# Tuning a minibinder against a Cytophagia glyoxalase

The target, a glyoxalase from Cytophagia: MQNTLETSPAEQIQNELLRPILKSQNGLILALFRHYLTKHKFNFARSSPEDQSVFIDHTLKKDQKFKNLMIGIIVGHFSAAQWQRYAPHEEELNRRIATMLIKRIDSQKAQLMG

The starting binder: DDELTEEEEEDFGDYRLIITVVYAAAKLEAKASGADLDEAMERAFDRAVDVLSGYSEKEKKALRKQFDRLRRIVKRKRAARQ

In silico complex, binder last:
């Protein structure tokens, strides 16, 4: 009955560990995505806002190598103890990290125009 | 319209990312506007080619070949759902 009042372990980890790390690593996240665009010879600035959003969403959902690199950067900030909290929830937390990365990059598309 | 299988996506090789993005963009356009999927795919492909920098004409022709293969896969998937 009271499950809406309980914060799951994954939700606690997201709020306590993931959000601060994503915020502190914002510059690196954008730099890595910009490098990804260059590597694939994609002129992001000439794409429509809609196509830009599709590209961001698609790459972080479907390019497993890039997705794992980006997740690794975030998780790499964990202490050993924090990693042990993360590991039992890895699948769910990786989905949350990917979603948070997509939203963060998409909200800052203007910075990828340069 | 159906998702591509992992094997189908991998078969596009070096063009996998571009082809799958084109398909994703086309599906969104078709769903949002009611446009014909094949026409939306052609438009999305034309936009993708326009934003590729550093691709040679040979590479663009190879990409067109892979896009035509995507169209055949999609046509077969739609026919199988009838």
């Amino acid at each position: 009955m009271q499950n809406t009042l309980e914060t799951s372990p994954a939700e606690q980890i997201q709020n306590e560990l993931l959000r601060p790390i994503l915020k502190s690593q914002n510059g690196l996240i954008l730099a890595l995505f910009r490098h990804y665009l260059t590597k694939h010879k994609f002129n992001f600035a000439r794409s429509s806002p809609e196509d830009q959003s599709v590209f961001i969403d698609h790459t972080l959902k479907k390019d497993q190598k890039f997705k794992n690199l980006m997740i690794g950067i975030i998780v790499g900030h964990f202490s050993a103890a924090q990693w042990q909290r993360y590991a039992p929830h890895e699948e769910e937390l990786n989905r949350r990290i990917a979603t948070m990365l997509i939203k963060r990059i998409d909200s800052q598309k203007a910075q990828l125009m340069g | 319209d159906d998702e591509l299988t992992e094997e189908e996506e991998e078969d596009f090789g070096d063009y996998r990312l571009i082809i799958t993005v084109v398909y994703a963009a086309a599906k969104l356009e078709a769903k949002a506007s009611g446009a014909d999927l094949d026409e939306a795919m052609e438009r999305a492909f034309d936009r993708a080619v326009d934003v590729l920098s550093g691709y040679s004409e040979k590479e663009k022709k190879a990409l067109r070949k892979q896009f035509d293969r995507l169209r055949r896969i999609v046509k077969r998937k739609r026919a199988a759902r009838q």

All structures and changes in binding described here are computed, and none has been measured.

## Around the target's H58 and K62

Mutant 1 changes the binder's E to R at position 9, S to A at 53 and E to D at 59. E9 forms a salt bridge with target K62, S53 makes a backbone hydrogen bond with target K41, and E59 has no steady partner. Can these replacements be regarded as beneficial?

Result: No, they are predicted to be detrimental, and no reliable pose emerges. Arginine facing lysine may repel, though no replacement is tested alone.

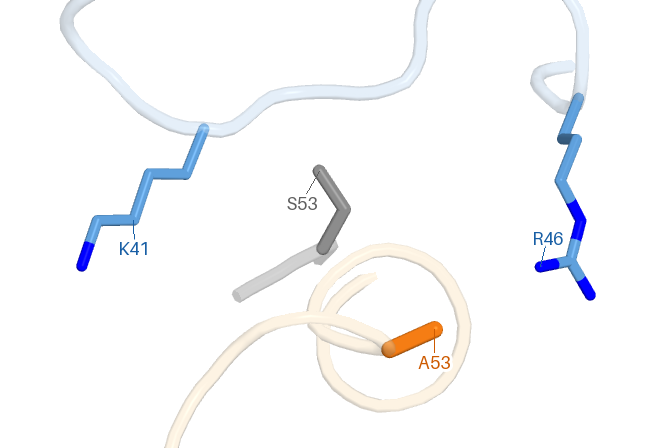
S to A at 53 near target K41 and R46, overlaid on the earlier pose, with the old side chain gray, the new orange and target residues blue. Throughout, dashed lines are the polar contacts of just the one model drawn; a bond that most other predictions lack is treated as absent in the text.

Mutant 2 changes T to Q at position 20, in helix 2, where threonine packs against target H58 and hydrogen bonds to it. Upgrade or downgrade?

Result: A predicted downgrade, with uncertain placement. Glutamine is also polar, but its longer reach may spoil the fit with histidine.

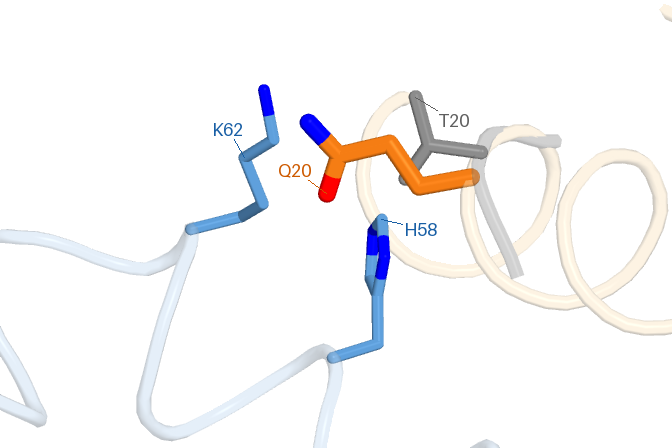
T to Q at 20, overlaid near target H58 and K62.

Mutant 3 changes T to P at position 20, R to Y at 47 and L to I at 52. T20 holds target H58, R47 pairs with target D51, and L52 grazes target K41. Is binding stronger or weaker?

Result: Weaker, by prediction, without a dependable pose. Proline could distort helix 2, and tyrosine cannot supply a salt bridge.

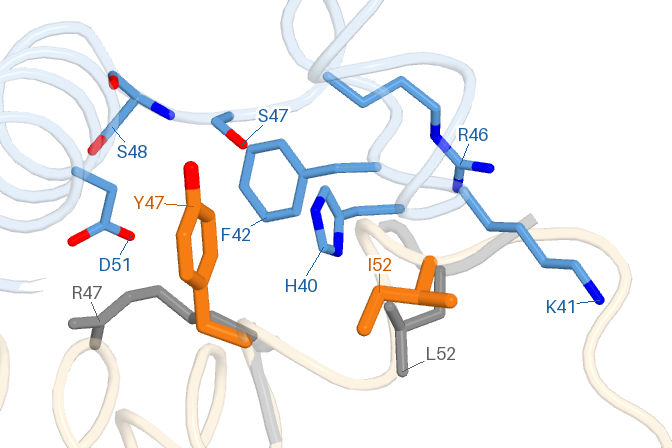
R to Y at 47 and L to I at 52, overlaid near target K41, F42, R46 and D51.

Mutant 4 changes A to H at position 25, a helix 2 residue that brushes target D51 and V54. Does this make the binder stickier?

Result: No, it is modelled as less sticky, and its position is unclear. There may be too little room for a ring.

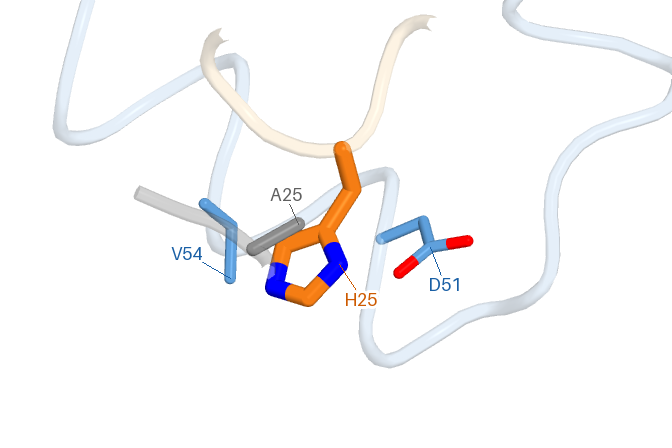
A to H at 25, beside target D51 and V54.

Mutant 5 changes R to S at position 16, A to L at 25 and E to M at 59. R16 hydrogen bonds to the backbone of target K62, A25 skims target D51 and V54, and E59 has no regular contact. Keep or toss?

Result: Toss; predicted binding worsens and no pose is trustworthy. Serine may fall short of K62, or leucine may crowd the interface. The starting binder remains the working design.

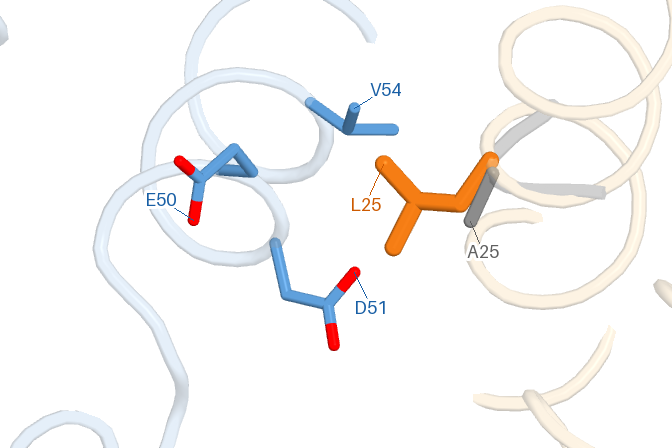
A to L at 25, overlaid near target E50, D51 and V54.

## Helix 3 and the target loop from K41 to S47

Mutant 6 changes V to A at position 51, in helix 3. Valine packs against target F42 and R46, and its backbone hydrogen bonds to that of target N43. Is the replacement beneficial?

Result: Yes, greatly so in the prediction, and this becomes the working design. A51 keeps the F42 and N43 contacts, and binder L52 now packs against F42. Packing on R46 is lost, as are binder D50's salt bridge to R46 and binder L17's contact with target T59. The smaller side chain probably lets the backbone settle against the target loop.

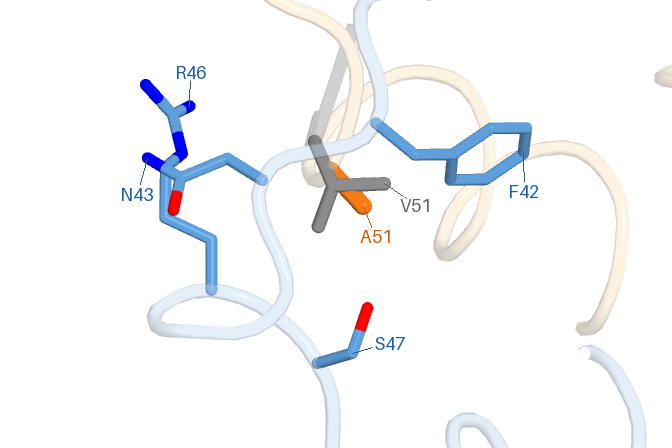
V to A at 51, beside target F42, N43, R46 and S47.

Mutant 7 changes E to Y at position 9, I to T at 18 and A to L at 51. Here E9 only grazes target K62, I18 has no steady partner, and A51 meets target F42 and N43. Upgrade or downgrade?

Result: A large predicted downgrade, with no settled pose. Leucine returns bulk to position 51, a plausible but unisolated cause.

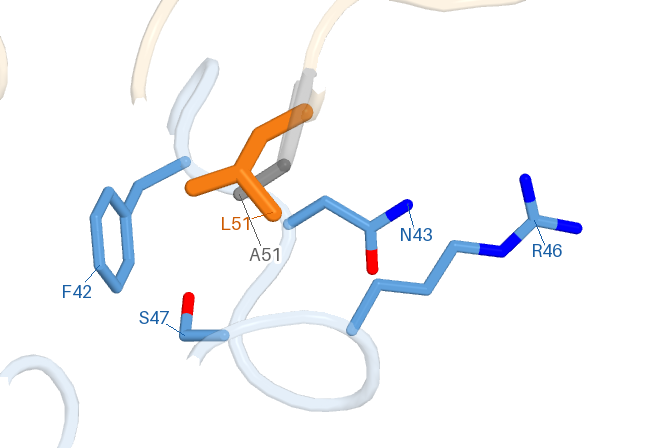
A to L at 51, beside target F42, N43, R46 and S47.

Mutant 8 changes E to P at position 6, D to R at 50 and S to D at 53. E6 has no regular contact, while D50 and S53 make backbone hydrogen bonds to target R46 and K41, respectively. Stronger or weaker?

Result: Much weaker, as computed, and the pose is uncertain. R50 may repel target R46, or proline may disturb helix 1.

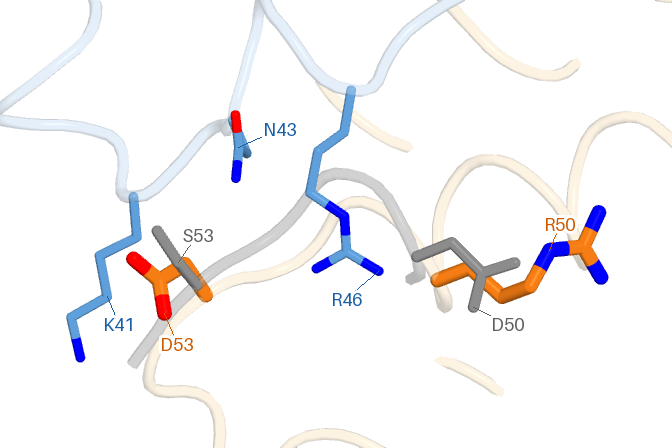
S to D at 53 and D to R at 50, near target K41, N43 and R46.

## Helix 2 and the target's aromatic residues

Mutant 9 changes A to I at position 24, where alanine lightly touches target V54 and H58. Is the binder stickier?

Result: No, it is predicted to be far less sticky, with no reliable placement. A light contact need not mean spare room, and branched isoleucine may push the helices apart.

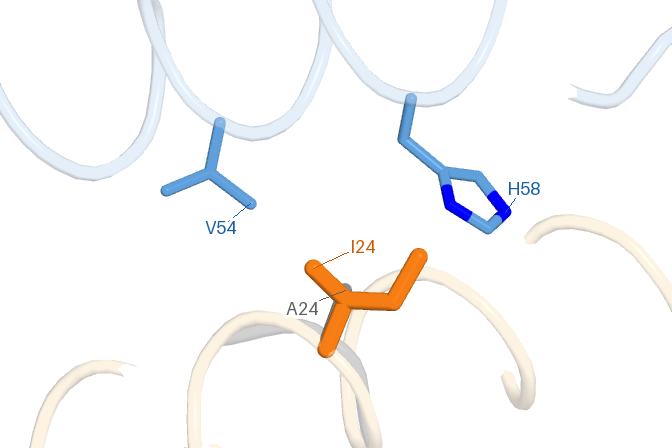
A to I at 24, overlaid near target V54 and H58.

Mutant 10 changes L to I at position 17, V to S at 21 and D to Y at 50. L17 packs against target Y36, H40 and F55, V21 against target F55 and H58, and D50's backbone bonds to target R46. Keep or toss?

Result: Keep; predicted binding improves, making this the working design. I17 packs against target H40 and D63. S21 retains valine's contacts and adds a backbone hydrogen bond to H58. Y50 keeps its backbone bond and packs against R46, as binder A51 and S53 now do. Binder R16 regains its bond to target K62. Aromatic rings pair well with arginine, but the credit cannot be divided.

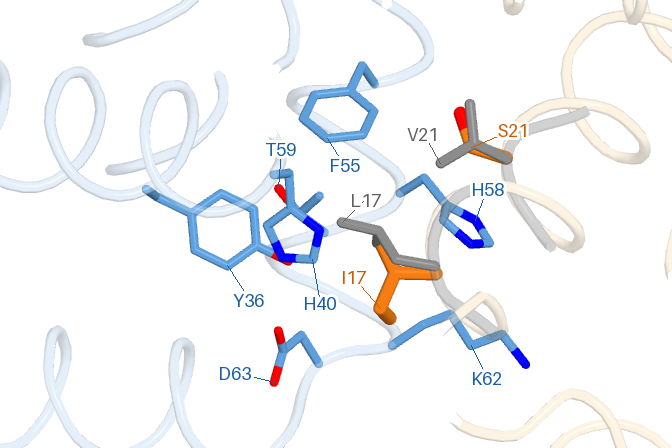
L to I at 17 and V to S at 21, near target Y36, H40, F55, H58 and D63.

Mutant 11 changes S to Q at position 21, A to K at 25 and S to W at 53. S21 contacts target F55 and H58, A25 brushes target D51 and V54, and S53 rests on target R46. Are these replacements beneficial?

Result: No, they are modelled as highly detrimental, leaving the pose unresolved. Each enlarges a small residue, so crowding is plausible.

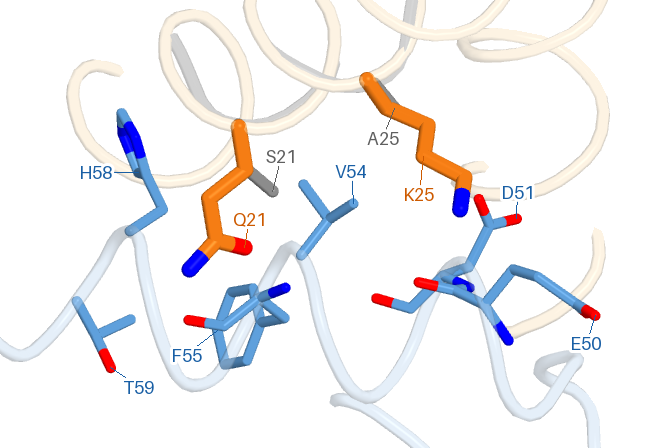
S to Q at 21 and A to K at 25, overlaid near target D51, V54, F55 and H58.

Mutant 12 changes I to R at position 17, L to Q at 28 and S to N at 53. I17 packs against target H40 and D63, L28 grazes target V54, and S53 touches target R46. Upgrade or downgrade?

Result: A steep predicted downgrade, without a dependable pose. Arginine may be too long for position 17, even with acidic D63 nearby.

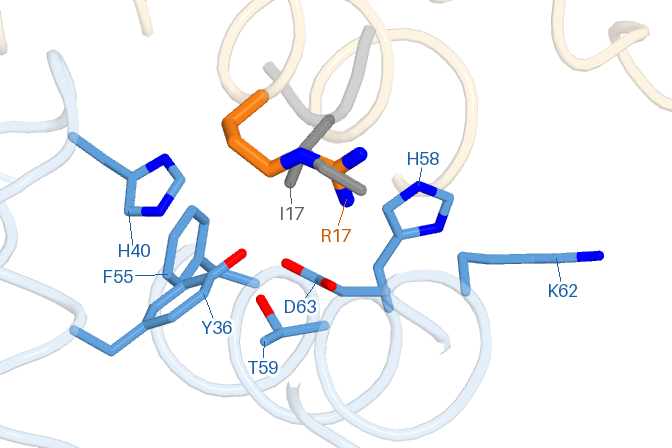
I to R at 17, near target Y36, H40, F55 and D63.

## The target's R46, D51 and K62

Mutant 13 changes E to H at position 9, R to L at 47 and Y to F at 50. E9 and R47 form salt bridges with target K62 and D51, respectively, and Y50 lies against target R46. Stronger or weaker?

Result: Far weaker in the prediction, with uncertain placement. Removing the charge pairs seems a likelier cause than losing tyrosine's hydroxyl.

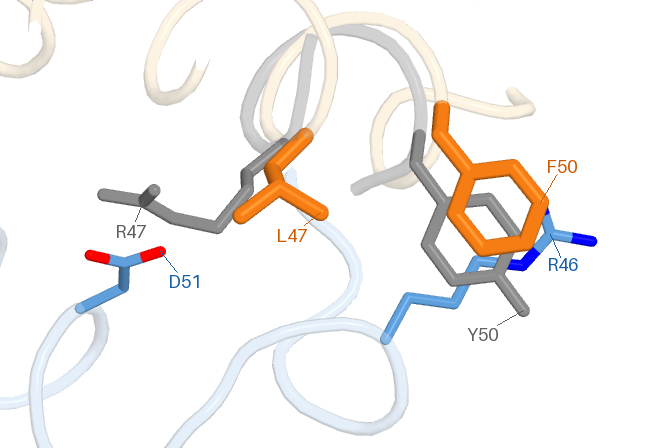
R to L at 47 and Y to F at 50, overlaid near target R46 and D51.

Mutant 14 changes R to Y at position 16, S to A at 21 and A to R at 51. R16 bonds to target K62's backbone, S21 meets target F55 and H58, and A51 contacts target F42, N43 and R46. Is the binder stickier?

Result: No, it is expected to be much less sticky, and no clear pose forms. R51 would bring both bulk and like charge next to R46.

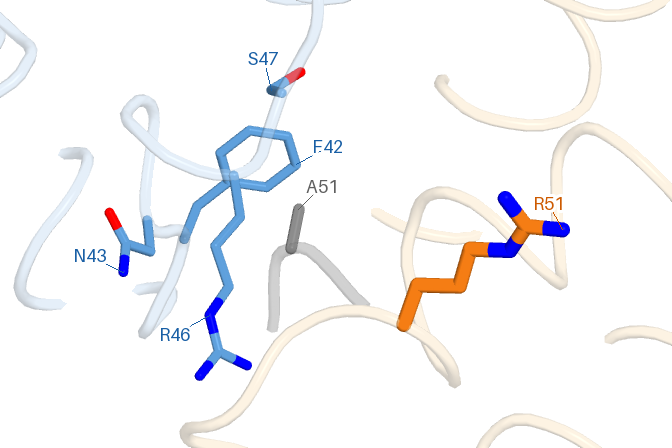
A to R at 51, overlaid near target F42, N43 and R46.

Mutant 15 changes E to F at position 9, Y to V at 50 and A to F at 51. E9 pairs with target K62, Y50 packs against target R46, and A51 sits against target F42, N43 and R46. Keep or toss?

Result: Toss; computed binding worsens sharply, with no trustworthy pose. Position 51 again may lack room, though the lost charge at 9 and ring at 50 could also matter.

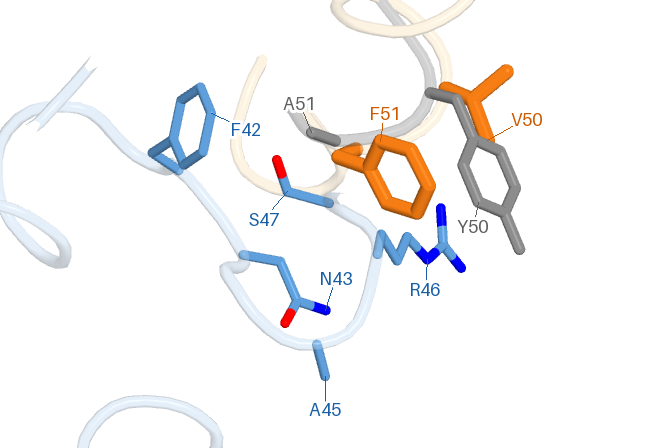
A to F at 51 and Y to V at 50, overlaid near target F42, N43 and R46.

Mutant 16 changes R to L at position 16, R to E at 47 and Y to T at 50. These residues contact target K62, D51 and R46, respectively. Are the replacements beneficial?

Result: No, they are predicted to be very detrimental, and the pose is unclear. E47 may repel D51, and leucine cannot make arginine's hydrogen bond.

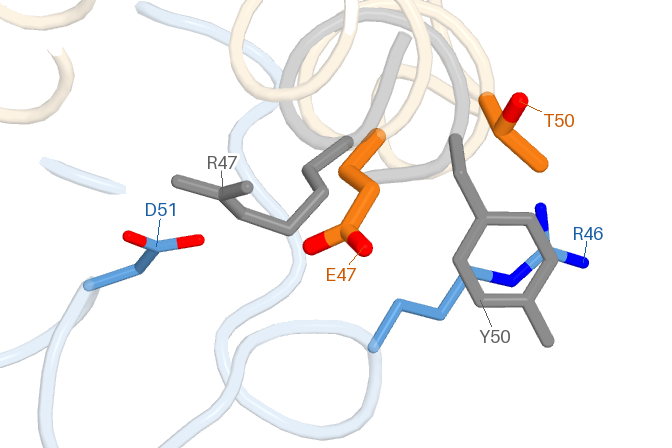
R to E at 47 and Y to T at 50, overlaid near target R46 and D51.

## Along helix 2 and the loop after helix 3

Mutant 17 changes S to D at position 21, A to K at 32 and S to D at 53. S21 contacts target F55 and H58, A32 has no steady partner, and S53 packs against target R46. Upgrade or downgrade?

Result: A predicted upgrade, and the new working design. D21 preserves serine's contacts. K32 forms a salt bridge with target E50, against which binder L28 now packs. D53 pairs with target R46, packs against and hydrogen bonds to target N43, and makes a backbone bond with target K41. Complementary charges probably help, though none is isolated. D53 also appears in mutant 8, so its surroundings seem to matter.

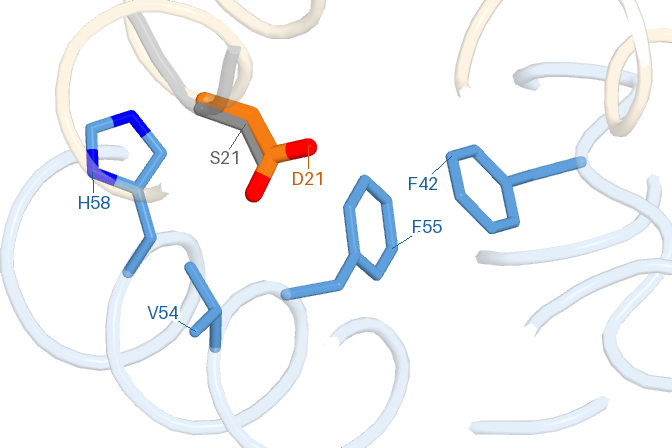
S to D at 21, near target F42, V54, F55 and H58.

Mutant 18 changes I to F at position 17, where isoleucine packs against target H40 and D63. Stronger or weaker?

Result: Much weaker, by prediction. F17 packs against target Y36, H40, F55, H58 and T59, but binder R16 loses its bond to target K62 and binder E59 its salt bridge with target K41. The ring may shift the binder at the expense of these polar contacts.

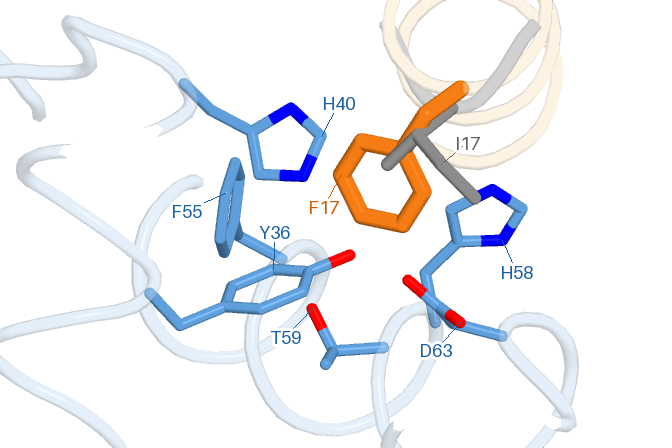
I to F at 17, near target Y36, H40, F55, H58, T59 and D63.

## What this target wants

Mutant 17 is the best design overall, with a confidently modelled interface and far better predicted binding than the start. It carries the replacements from mutants 6, 10 and 17.

Its sequence: DDELTEEEEEDFGDYRIIITDVYAAAKLEAKKSGADLDEAMERAFDRAVYALDGYSEKEKKALRKQFDRLRRIVKRKRAARQ

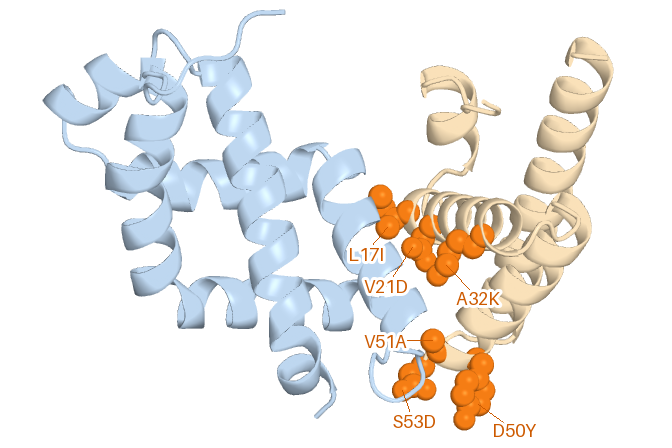
The final complex, with the target pale blue, the binder pale orange and side chains that differ from the start as orange spheres.

The predictions favor a close fit made with compact side chains. The clearest case is alanine at binder position 51, against target F42 and N43. Helix 2 does best with isoleucine at 17 against target H40, threonine at 20 and a short polar residue at 21 against target H58, and alanine at 24 and 25.

Around these, the favored design matches the target's charges: binder E9 with K62, K32 with E50, R47 with D51, D53 with R46, and E59 with K41. Binder R16 holds the backbone of target K62, and Y50 covers target R46. Support for these comes mostly from combined replacements, so it is less certain.

The predictions disfavor bulk at 24, 25 and 51, phenylalanine at 17, glutamine at 20, and probably like charges facing each other. Extra packing does not guarantee better predicted binding, particularly when polar contacts are lost along the way.